# Designing a nanobody against a DUF4145 domain-containing protein

Target, a DUF4145 domain-containing protein from Marinobacter flavimaris: MFMQNKDEPNRTLIRALLSGDELSMVVRSHIKVEEQVDHFLVLHVVSYKHLEKISLTFAEKCLLAVALGMDEDLIKPLSTLGNIRNKFAHKTDSELTKSDVNNFYKAFSATGKEVLQETIATNSDRPEQLARKYNDMSIREKFALMTIYLHSNIRGLVHDEVERMNALNNEGSL

Starting nanobody, numbered sequentially along the chain: QVQLVESGGGLVQPGRSLRLSCAASGYTISKAYIAWYRQAPGKQRELVASILSEDVIKYADSVKGRFTISRDNGKNTVYLQMNSLKPEDTAVYYCNVGRPEYWGQGTQVTVSS

The predicted pose of the binder on its target:
């Protein structure tokens, strides 16, 4: 899923996250995931313009998204991502720690953990990642992988809703 | 009151181009889900293109590579650039907002020798 050839956006995003420093990685991760949450909300609320005027926080957007049908098991990892971003916003010398990454991992559902543990990097740009398991990844690689998992899940829901809306409109029953 | 007004349709020869416009009033199209649909006589309405963001754009297979959807937030308008037009592109083209659902009145495109 995360590293497959047909998922060019995932490969582009992981390269961008790993190419910068930790502050850049954490900030970009939050921005990219929040973008997908915003896309989900645009498609599921009746009046996005009124929602936009409320100026919801990231945490509030995630809770609303679950209230509108996003998988509730994403709430804990989304909240953890937000907490890590907040850490970097409060301290100029913040570092991404093993504890941060372990807490992020623990926030995922059993299914999410299985996907993360079974992920083998197939990125041809990094041959050493072809046989690497989650536990052998660096702190930065683990963080990036979990970010991509969140991003891909929400992006998938966004594309599914677009397909569903288009199917209904093609039937002429709107 | 929300209104979507399509324009730019007409009669053109095969191989030529047209640009359709969907001007919105009473509704702000920035970050909105906007789509172009078309319906030929006796056929069901079909998606042509949709845009939610620069990263969420969809095209029908029959128009990929020929049509481009874009949005100008400053003019509150969505465009459909239609290149290399074919007789099978002949239809009424409708602008649609997905949430809340609004439809324009349509603009006729006829591609004929």
């Amino acid at each position: 899923m995360f590293m497959q050839n047909k998922d060019e956006p995932n490969r582009t995003l992981i390269r961008a996250l790993l190419s910068g420093d930790e502050l850049s990685m954490v900030v970009r991760s939050h921005i990219k995931v929040e973008e997908q949450v915003d896309h989900f909300l645009v498609l599921h609320v009746v009046s996005y313009k009124h929602l936009e005027k409320i100026s919801l926080t990231f945490a509030e957007k995630c809770l609303l998204a679950v209230a509108l049908g996003m998988d509730e098991d994403l709430i804990k990892p989304l909240s953890t991502l937000g907490n890590i971003r907040n850490k970097f916003a409060h301290k100029t010398d913040s570092e991404l720690t093993k504890s941060d990454v372990n807490n992020f991992y623990k926030a995922f559902s059993a299914t999410g953990k299985e996907v993360l543990q079974e992920t083998i990097a197939t990125n041809s740009d990094r041959p050493e990642q072809l046989a690497r398991k989650y536990n052998d990844m660096s702190i930065r690689e683990k963080f990036a992988l979990m970010t991509i998992y969140l991003h891909s899940n929400i992006r998938g829901l966004v594309h599914d809703e677009v397909e569903r809306m288009n199917a209904l409109n093609n039937e002429g029953s709107l | 009151q929300v209104q979507l007004v399509e324009s730019g349709g007409g009669l053109v020869q095969p191989g030529r181009s047209l640009r359709l416009s969907c001007a919105a009033s009473g509704y702000t199209i920035s970050k909105a889900y906007i789509a172009w649909y078309r319906q030929a006589p006796g056929k069901q309405r079909e998606l042509v293109a949709s845009i939610l963001s620069e990263d969420v754009i969809k095209y029908a297979d029959s128009v990929k590579g020929r049509f481009t959807i874009s949005r100008d937030n400053g003019k509150n308008t969505v465009y459909l650039q239609m290149n290399s037009l074919k007789p099978e592109d002949t239809a009424v083209y409708y602008c649609n907002v997905g949430r809340p659902e609004y439809w324009g009145q349509g603009t006729q495109v006829t591609v004929s020798s």

None of these binders has been made or tested; all structures and effects on binding are predictions.

## Around target V42, L43 and M165

Problem: How does A32L/G98N, in CDR1 and CDR3, compare with the starting nanobody?

Solution: It comes out ahead in the prediction and becomes the reference. Binder N98 rests against target M165, which glycine hardly reached, while L32 only grazes target V42 and Y48. Filling space beside M165 may help, but the two mutations share the credit.

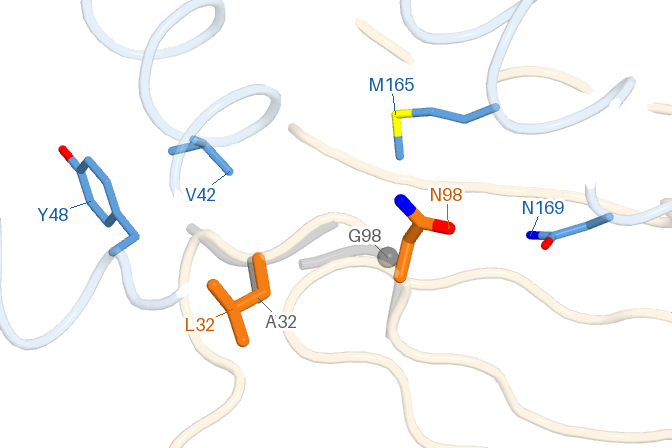
A32L/G98N near target V42, Y48, M165 and N169, with old side chains gray, new ones orange and target residues blue. These views use one predicted model apiece and draw its polar contacts as dashes; some don't hold up in repeat predictions, and the text doesn't count them.

Problem: What follows from Y33L/L52N, in CDR1 and CDR2?

Solution: A large predicted loss, so the reference stays. In the reference, binder Y33 lies against target L43, V162 and M165 and hydrogen-bonds to N166, while binder L52 covers target H39, V42 and L43. The mutant cannot be placed reliably. A polar asparagine may suit this mostly hydrophobic patch poorly.

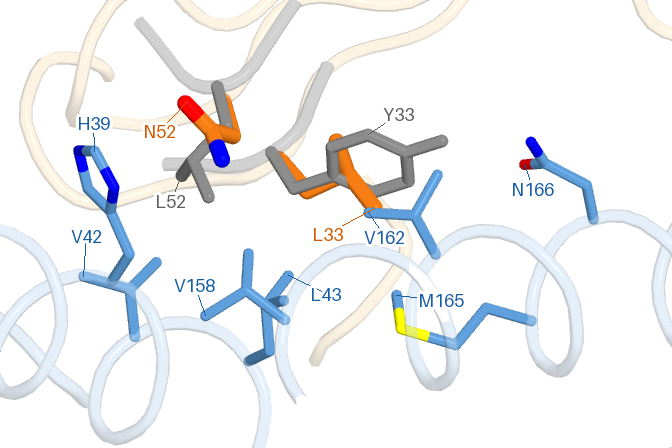
Y33L/L52N overlaid on the reference pose, with target H39, V42, L43, V158, V162, M165 and N166.

Problem: How does Y33H/L52K fare at the same positions?

Solution: It ranks far worse and is dropped. Again the model finds no dependable binding arrangement. Both mutations bring polar groups to the patch around target L43, and burying a lysine's charge would plausibly be costly.

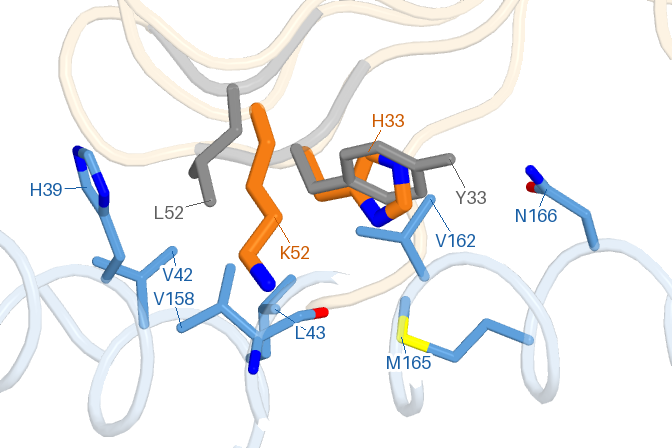
Y33H/L52K overlaid on the reference pose, with target H39, V42, L43, V158, V162, M165 and N166.

Problem: What happens with L32A/N98L, in CDR1 and CDR3?

Solution: This mutant falls far behind in the prediction and is set aside. Its placement is too uncertain to show what replaces binder N98's contact with target M165. The starting nanobody docks with A32, so suspicion leans toward leucine at 98.

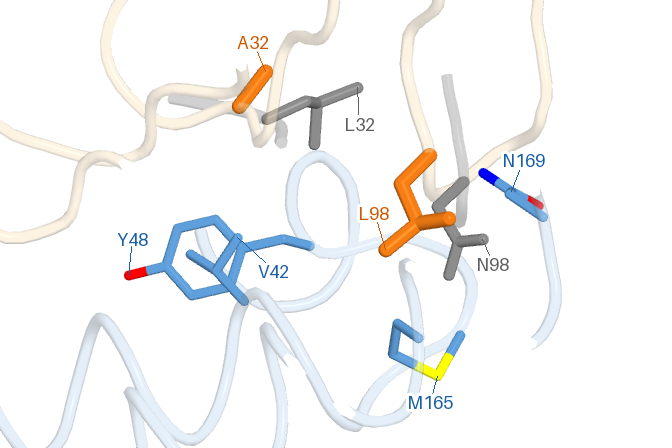
L32A/N98L with target V42, Y48, M165 and N169.

## CDR2 and the neighbouring loops

Problem: What is the effect of L52I/K58N, both in CDR2?

Solution: It is predicted to destabilize the complex greatly, and the reference stands. Binder I52 touches the same target residues as leucine: H39, V42 and L43. Binder N58, however, gives up the lysine's salt bridge to target E163 and only brushes H159 and V162. The lost charge pair is a likely cost, though isoleucine's shape may also matter.

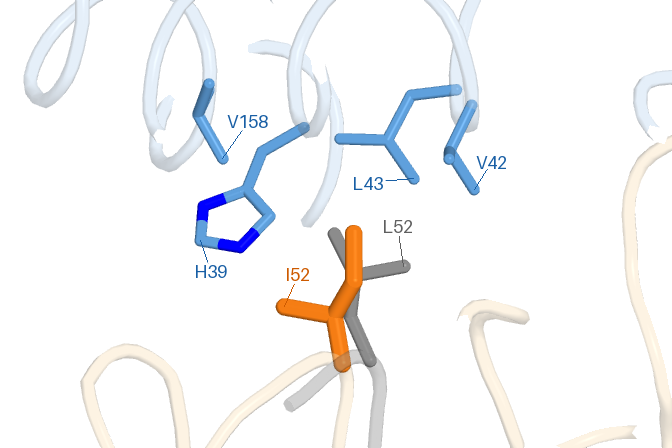
L52I with target H39, V42, L43 and V158.

Problem: Where does Y33L/V56L, in CDR1 and CDR2, rank?

Solution: It ranks better and is the new reference. Binder L33 keeps the tyrosine's contacts with target L43, V162 and M165 but loses its hydrogen bond to N166, a residue with which binder Y37 and S50 gain hydrogen bonds. Binder L56 extends valine's contact with target V158 to H159 and V162, and this wider coverage may contribute. Since L33 is tolerated here, L52N looks the likelier cause of the Y33L/L52N result.

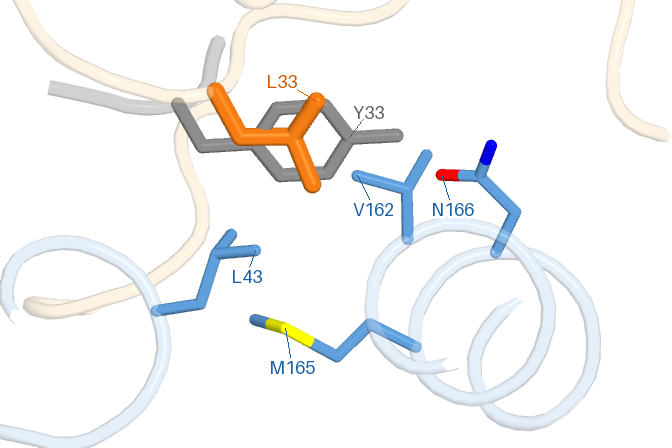
Y33L with target L43, V162, M165 and N166.

Problem: What does S53F/P100A do, in CDR2 and CDR3?

Solution: It brings a large predicted loss and is not kept. Binder F53 leans on target H39, which serine scarcely touched, while A100 loses proline's faint contact with target V46. These contacts do not explain so large a drop; proline may help hold CDR3 in shape.

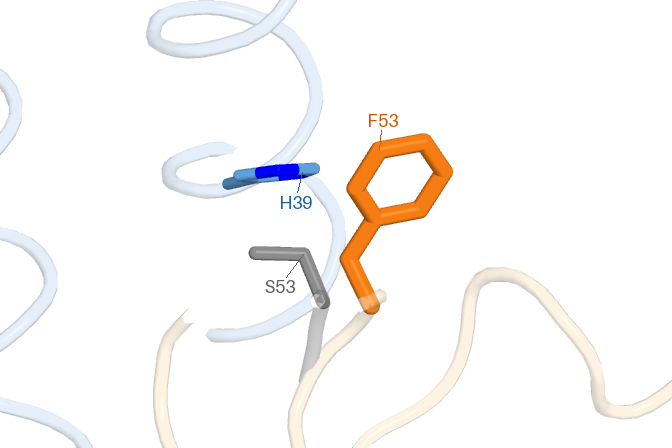
S53F beside target H39.

Problem: How do the conservative mutations K31R/L52I, in CDR1 and CDR2, perform?

Solution: The pair comes out behind in the prediction, leaving the reference unchanged. Binder R31 retains the salt bridge to target E52, adds one to D38 and lies against Y48. Binder I52 meets target H39 and L43, as leucine does. The contacts offer no clear cause, but both mutants carrying I52 rank worse, hinting that branching close to the backbone fits poorly there.

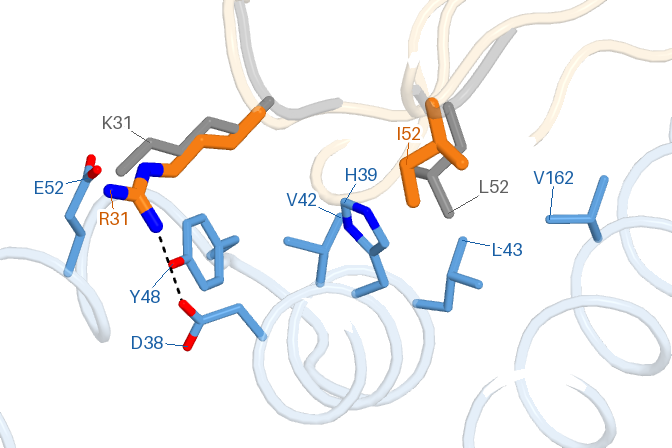
K31R/L52I with target D38, H39, V42, L43, Y48, E52 and V162.

Problem: What results from L33Y/L56I, in CDR1 and CDR2?

Solution: The mutant ranks worse, so both leucines stay. Binder Y33 regains its hydrogen bond to target N166, but binder Y37 and S50 lose the bonds they had gained there. Binder I56 touches target H39 and H159, letting go of V158 and V162. Tyrosine may compete with its neighbours for N166, and isoleucine may cover the valines less well.

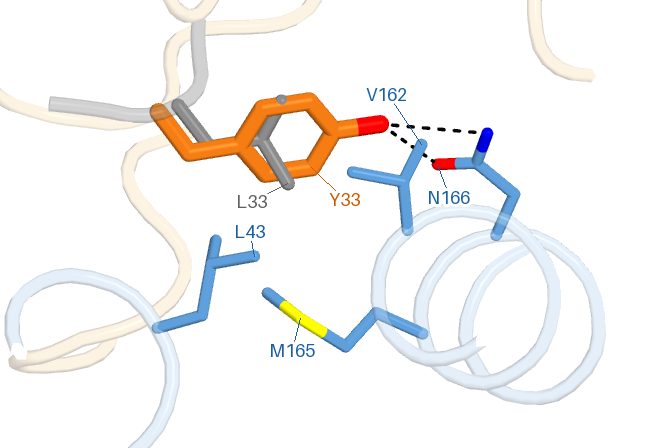
L33Y with target L43, V162, M165 and N166.

## CDR3 and the target's C-terminal helix

Problem: How does T28D/N98H, in CDR1 and CDR3, compare?

Solution: It gives a predicted gain and takes over as the reference. Binder N98 by now touches target M165 and hydrogen-bonds to N169; H98 does both and also bonds to N166, although binder Y37 loses a bond to N169. Neither threonine nor aspartate at binder position 28 holds a lasting target contact. Histidine, a ring with polar nitrogens, therefore seems the likelier contributor, but it is not tested alone.

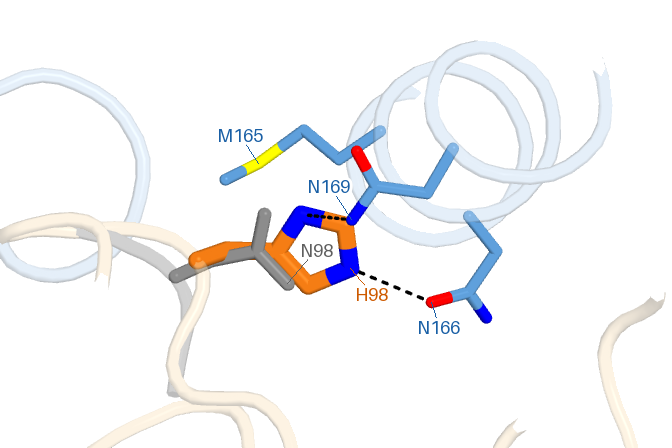
N98H with target M165, N166 and N169.

Problem: What comes of D55W/H98V, in CDR2 and CDR3?

Solution: The prediction puts it far behind, and it is discarded. No trustworthy docking emerges. In the reference, binder D55 hydrogen-bonds through its backbone to target R155, and tryptophan would bring bulk and remove a negative charge near that arginine. Valine cannot make binder H98's side-chain hydrogen bonds to target N166 and N169. Either could matter.

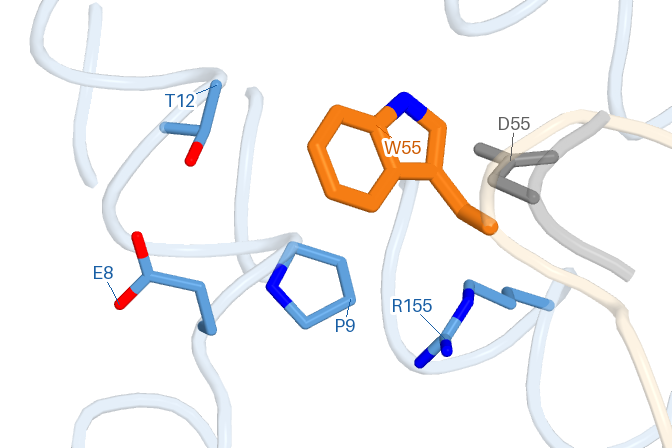
D55W with target E8, P9, T12 and R155.

Problem: What about A35M/R99F, in CDR1 and CDR3?

Solution: It ranks far worse and is not carried forward. The model cannot settle on a complex, so any explanation is tentative. Binder A35 sits just within reach of target N166, where methionine may be crowded. Binder R99 touches target M165 and hydrogen-bonds to the backbone of L43, a bond that phenylalanine's side chain cannot supply.

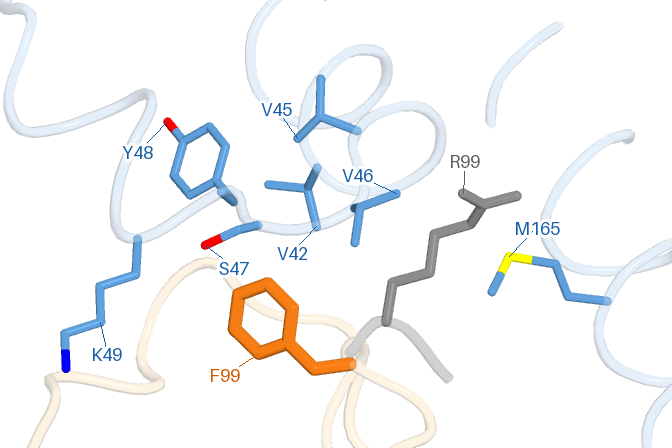
R99F with target V42, V45, V46, S47, Y48, K49 and M165.

Problem: What does K31R/R99K change, in CDR1 and CDR3?

Solution: The prediction is about level, and the reference is retained. Binder R31 keeps the salt bridge to target E52 and adds contact with Y48. Binder K99 preserves the bond to the target L43 backbone and the contact with M165, without arginine's close approach to the like-charged target R164. Either basic residue seems to serve at both positions, which points further toward L52I as the liability in K31R/L52I.

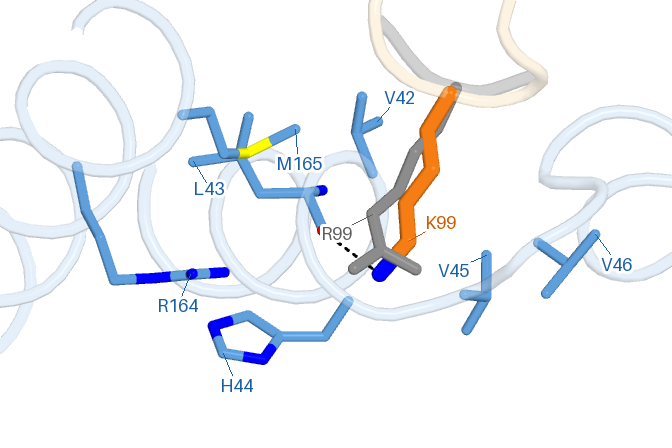
R99K with target V42, L43, H44, V45, V46, R164 and M165.

Problem: How does H98L/R99V, entirely in CDR3, fare?

Solution: It is predicted to destabilize the complex substantially, so the reference holds. Both new side chains touch target M165, and binder L98 also meets N166, but the hydrogen bonds from these positions to target N166, N169 and the L43 backbone disappear. Binder L33 also loses target M165, and binder L56 loses target V162. Nonpolar contact apparently cannot replace those polar anchors.

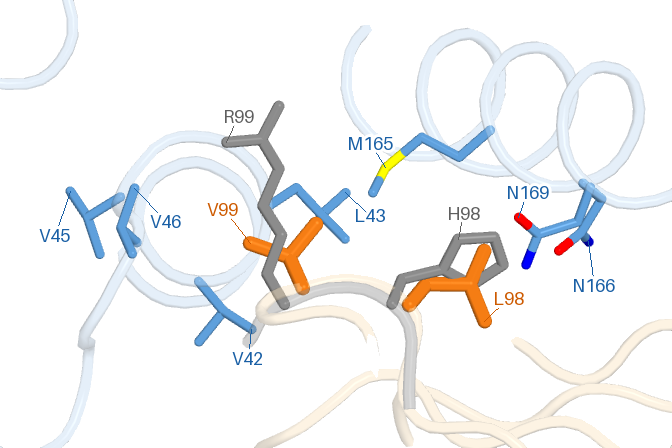
H98L/R99V with target V42, L43, V45, V46, M165, N166 and N169.

## Around target K49 and H39

Problem: What is the outcome of Y27R/S53Y, in CDR1 and CDR2?

Solution: A predicted loss, and the mutant is left aside. Binder Y27 rests on target K49, whereas R27 only skims Y48 and K49, perhaps because the positive charges repel. Binder Y53 gains contact with target H39 and V42, yet, as with F53, an aromatic ring here comes in a mutant that ranks worse.

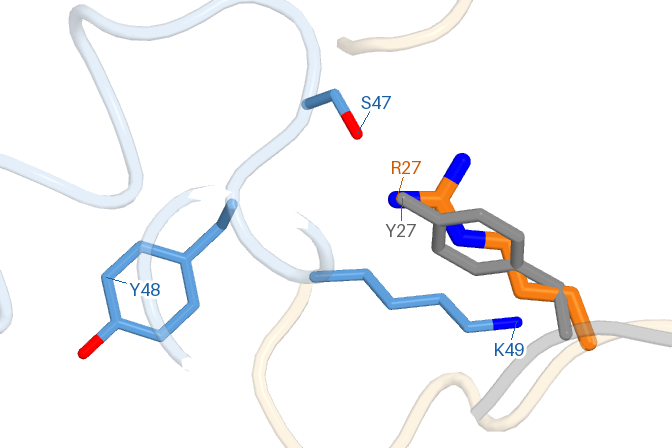
Y27R with target S47, Y48 and K49.

Problem: Where does L52F/H98M, in CDR2 and CDR3, land?

Solution: It comes out far behind in the prediction, and the reference remains. Binder F52 spreads beyond target H39 and L43 to V42, V158 and V162, while binder K58 loses contact with V162. Binder M98 touches target M165, L168 and N169 but lacks histidine's hydrogen bonds. The missing bonds, crowding by the ring, or both may outweigh the added contacts.

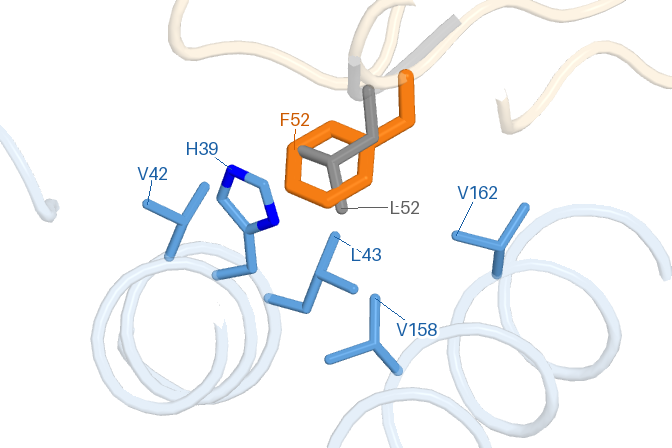
L52F with target H39, V42, L43, V158 and V162.

## The whole interface

The best design carries T28D/A32L/Y33L/V56L/G98H. It ranks far better than the starting nanobody, and its interface is predicted with confidence.

Final sequence: QVQLVESGGGLVQPGRSLRLSCAASGYDISKLLIAWYRQAPGKQRELVASILSEDLIKYADSVKGRFTISRDNGKNTVYLQMNSLKPEDTAVYYCNVHRPEYWGQGTQVTVSS

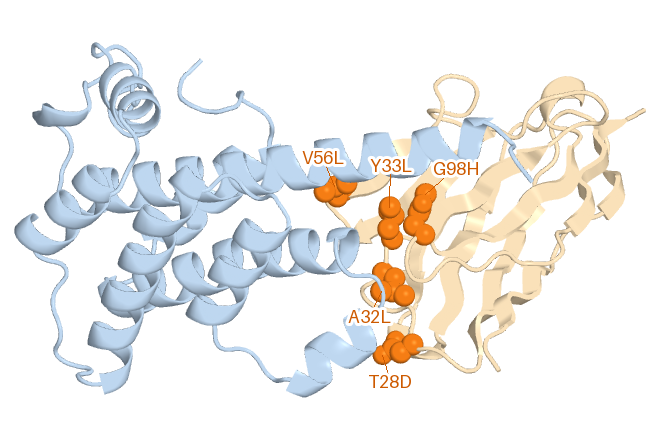
The final complex, with the target pale blue, the binder pale orange and side chains that differ from the start as orange spheres.

Every mutant changes two residues, so preferences at single positions are inferences. The predictions favor leucines at binder positions 33, 52 and 56, covering target H39, L43, V158, H159, V162 and M165. Position 52 appears especially demanding: every mutant with asparagine, lysine, isoleucine or phenylalanine there ranks worse.

Beside that patch, the predictions favor hydrogen-bonding partners for target N166 and N169, supplied by binder Y37, S50, N96 and H98. Histidine at 98 combines those bonds with contact to target M165, whereas mutants with leucine, valine or methionine there all fall far behind. Binder position 99 appears to need arginine or lysine to reach the target L43 backbone.

Toward the edges, the predictions favor a basic residue at binder position 31 for target E52, lysine at 58 for target E163, and tyrosine at 27 against target K49. They argue for caution with aromatic rings at binder positions 52 and 53, bulk at 35 or 55 and removal of P100, and against trading hydrogen bonds for extra hydrophobic contact.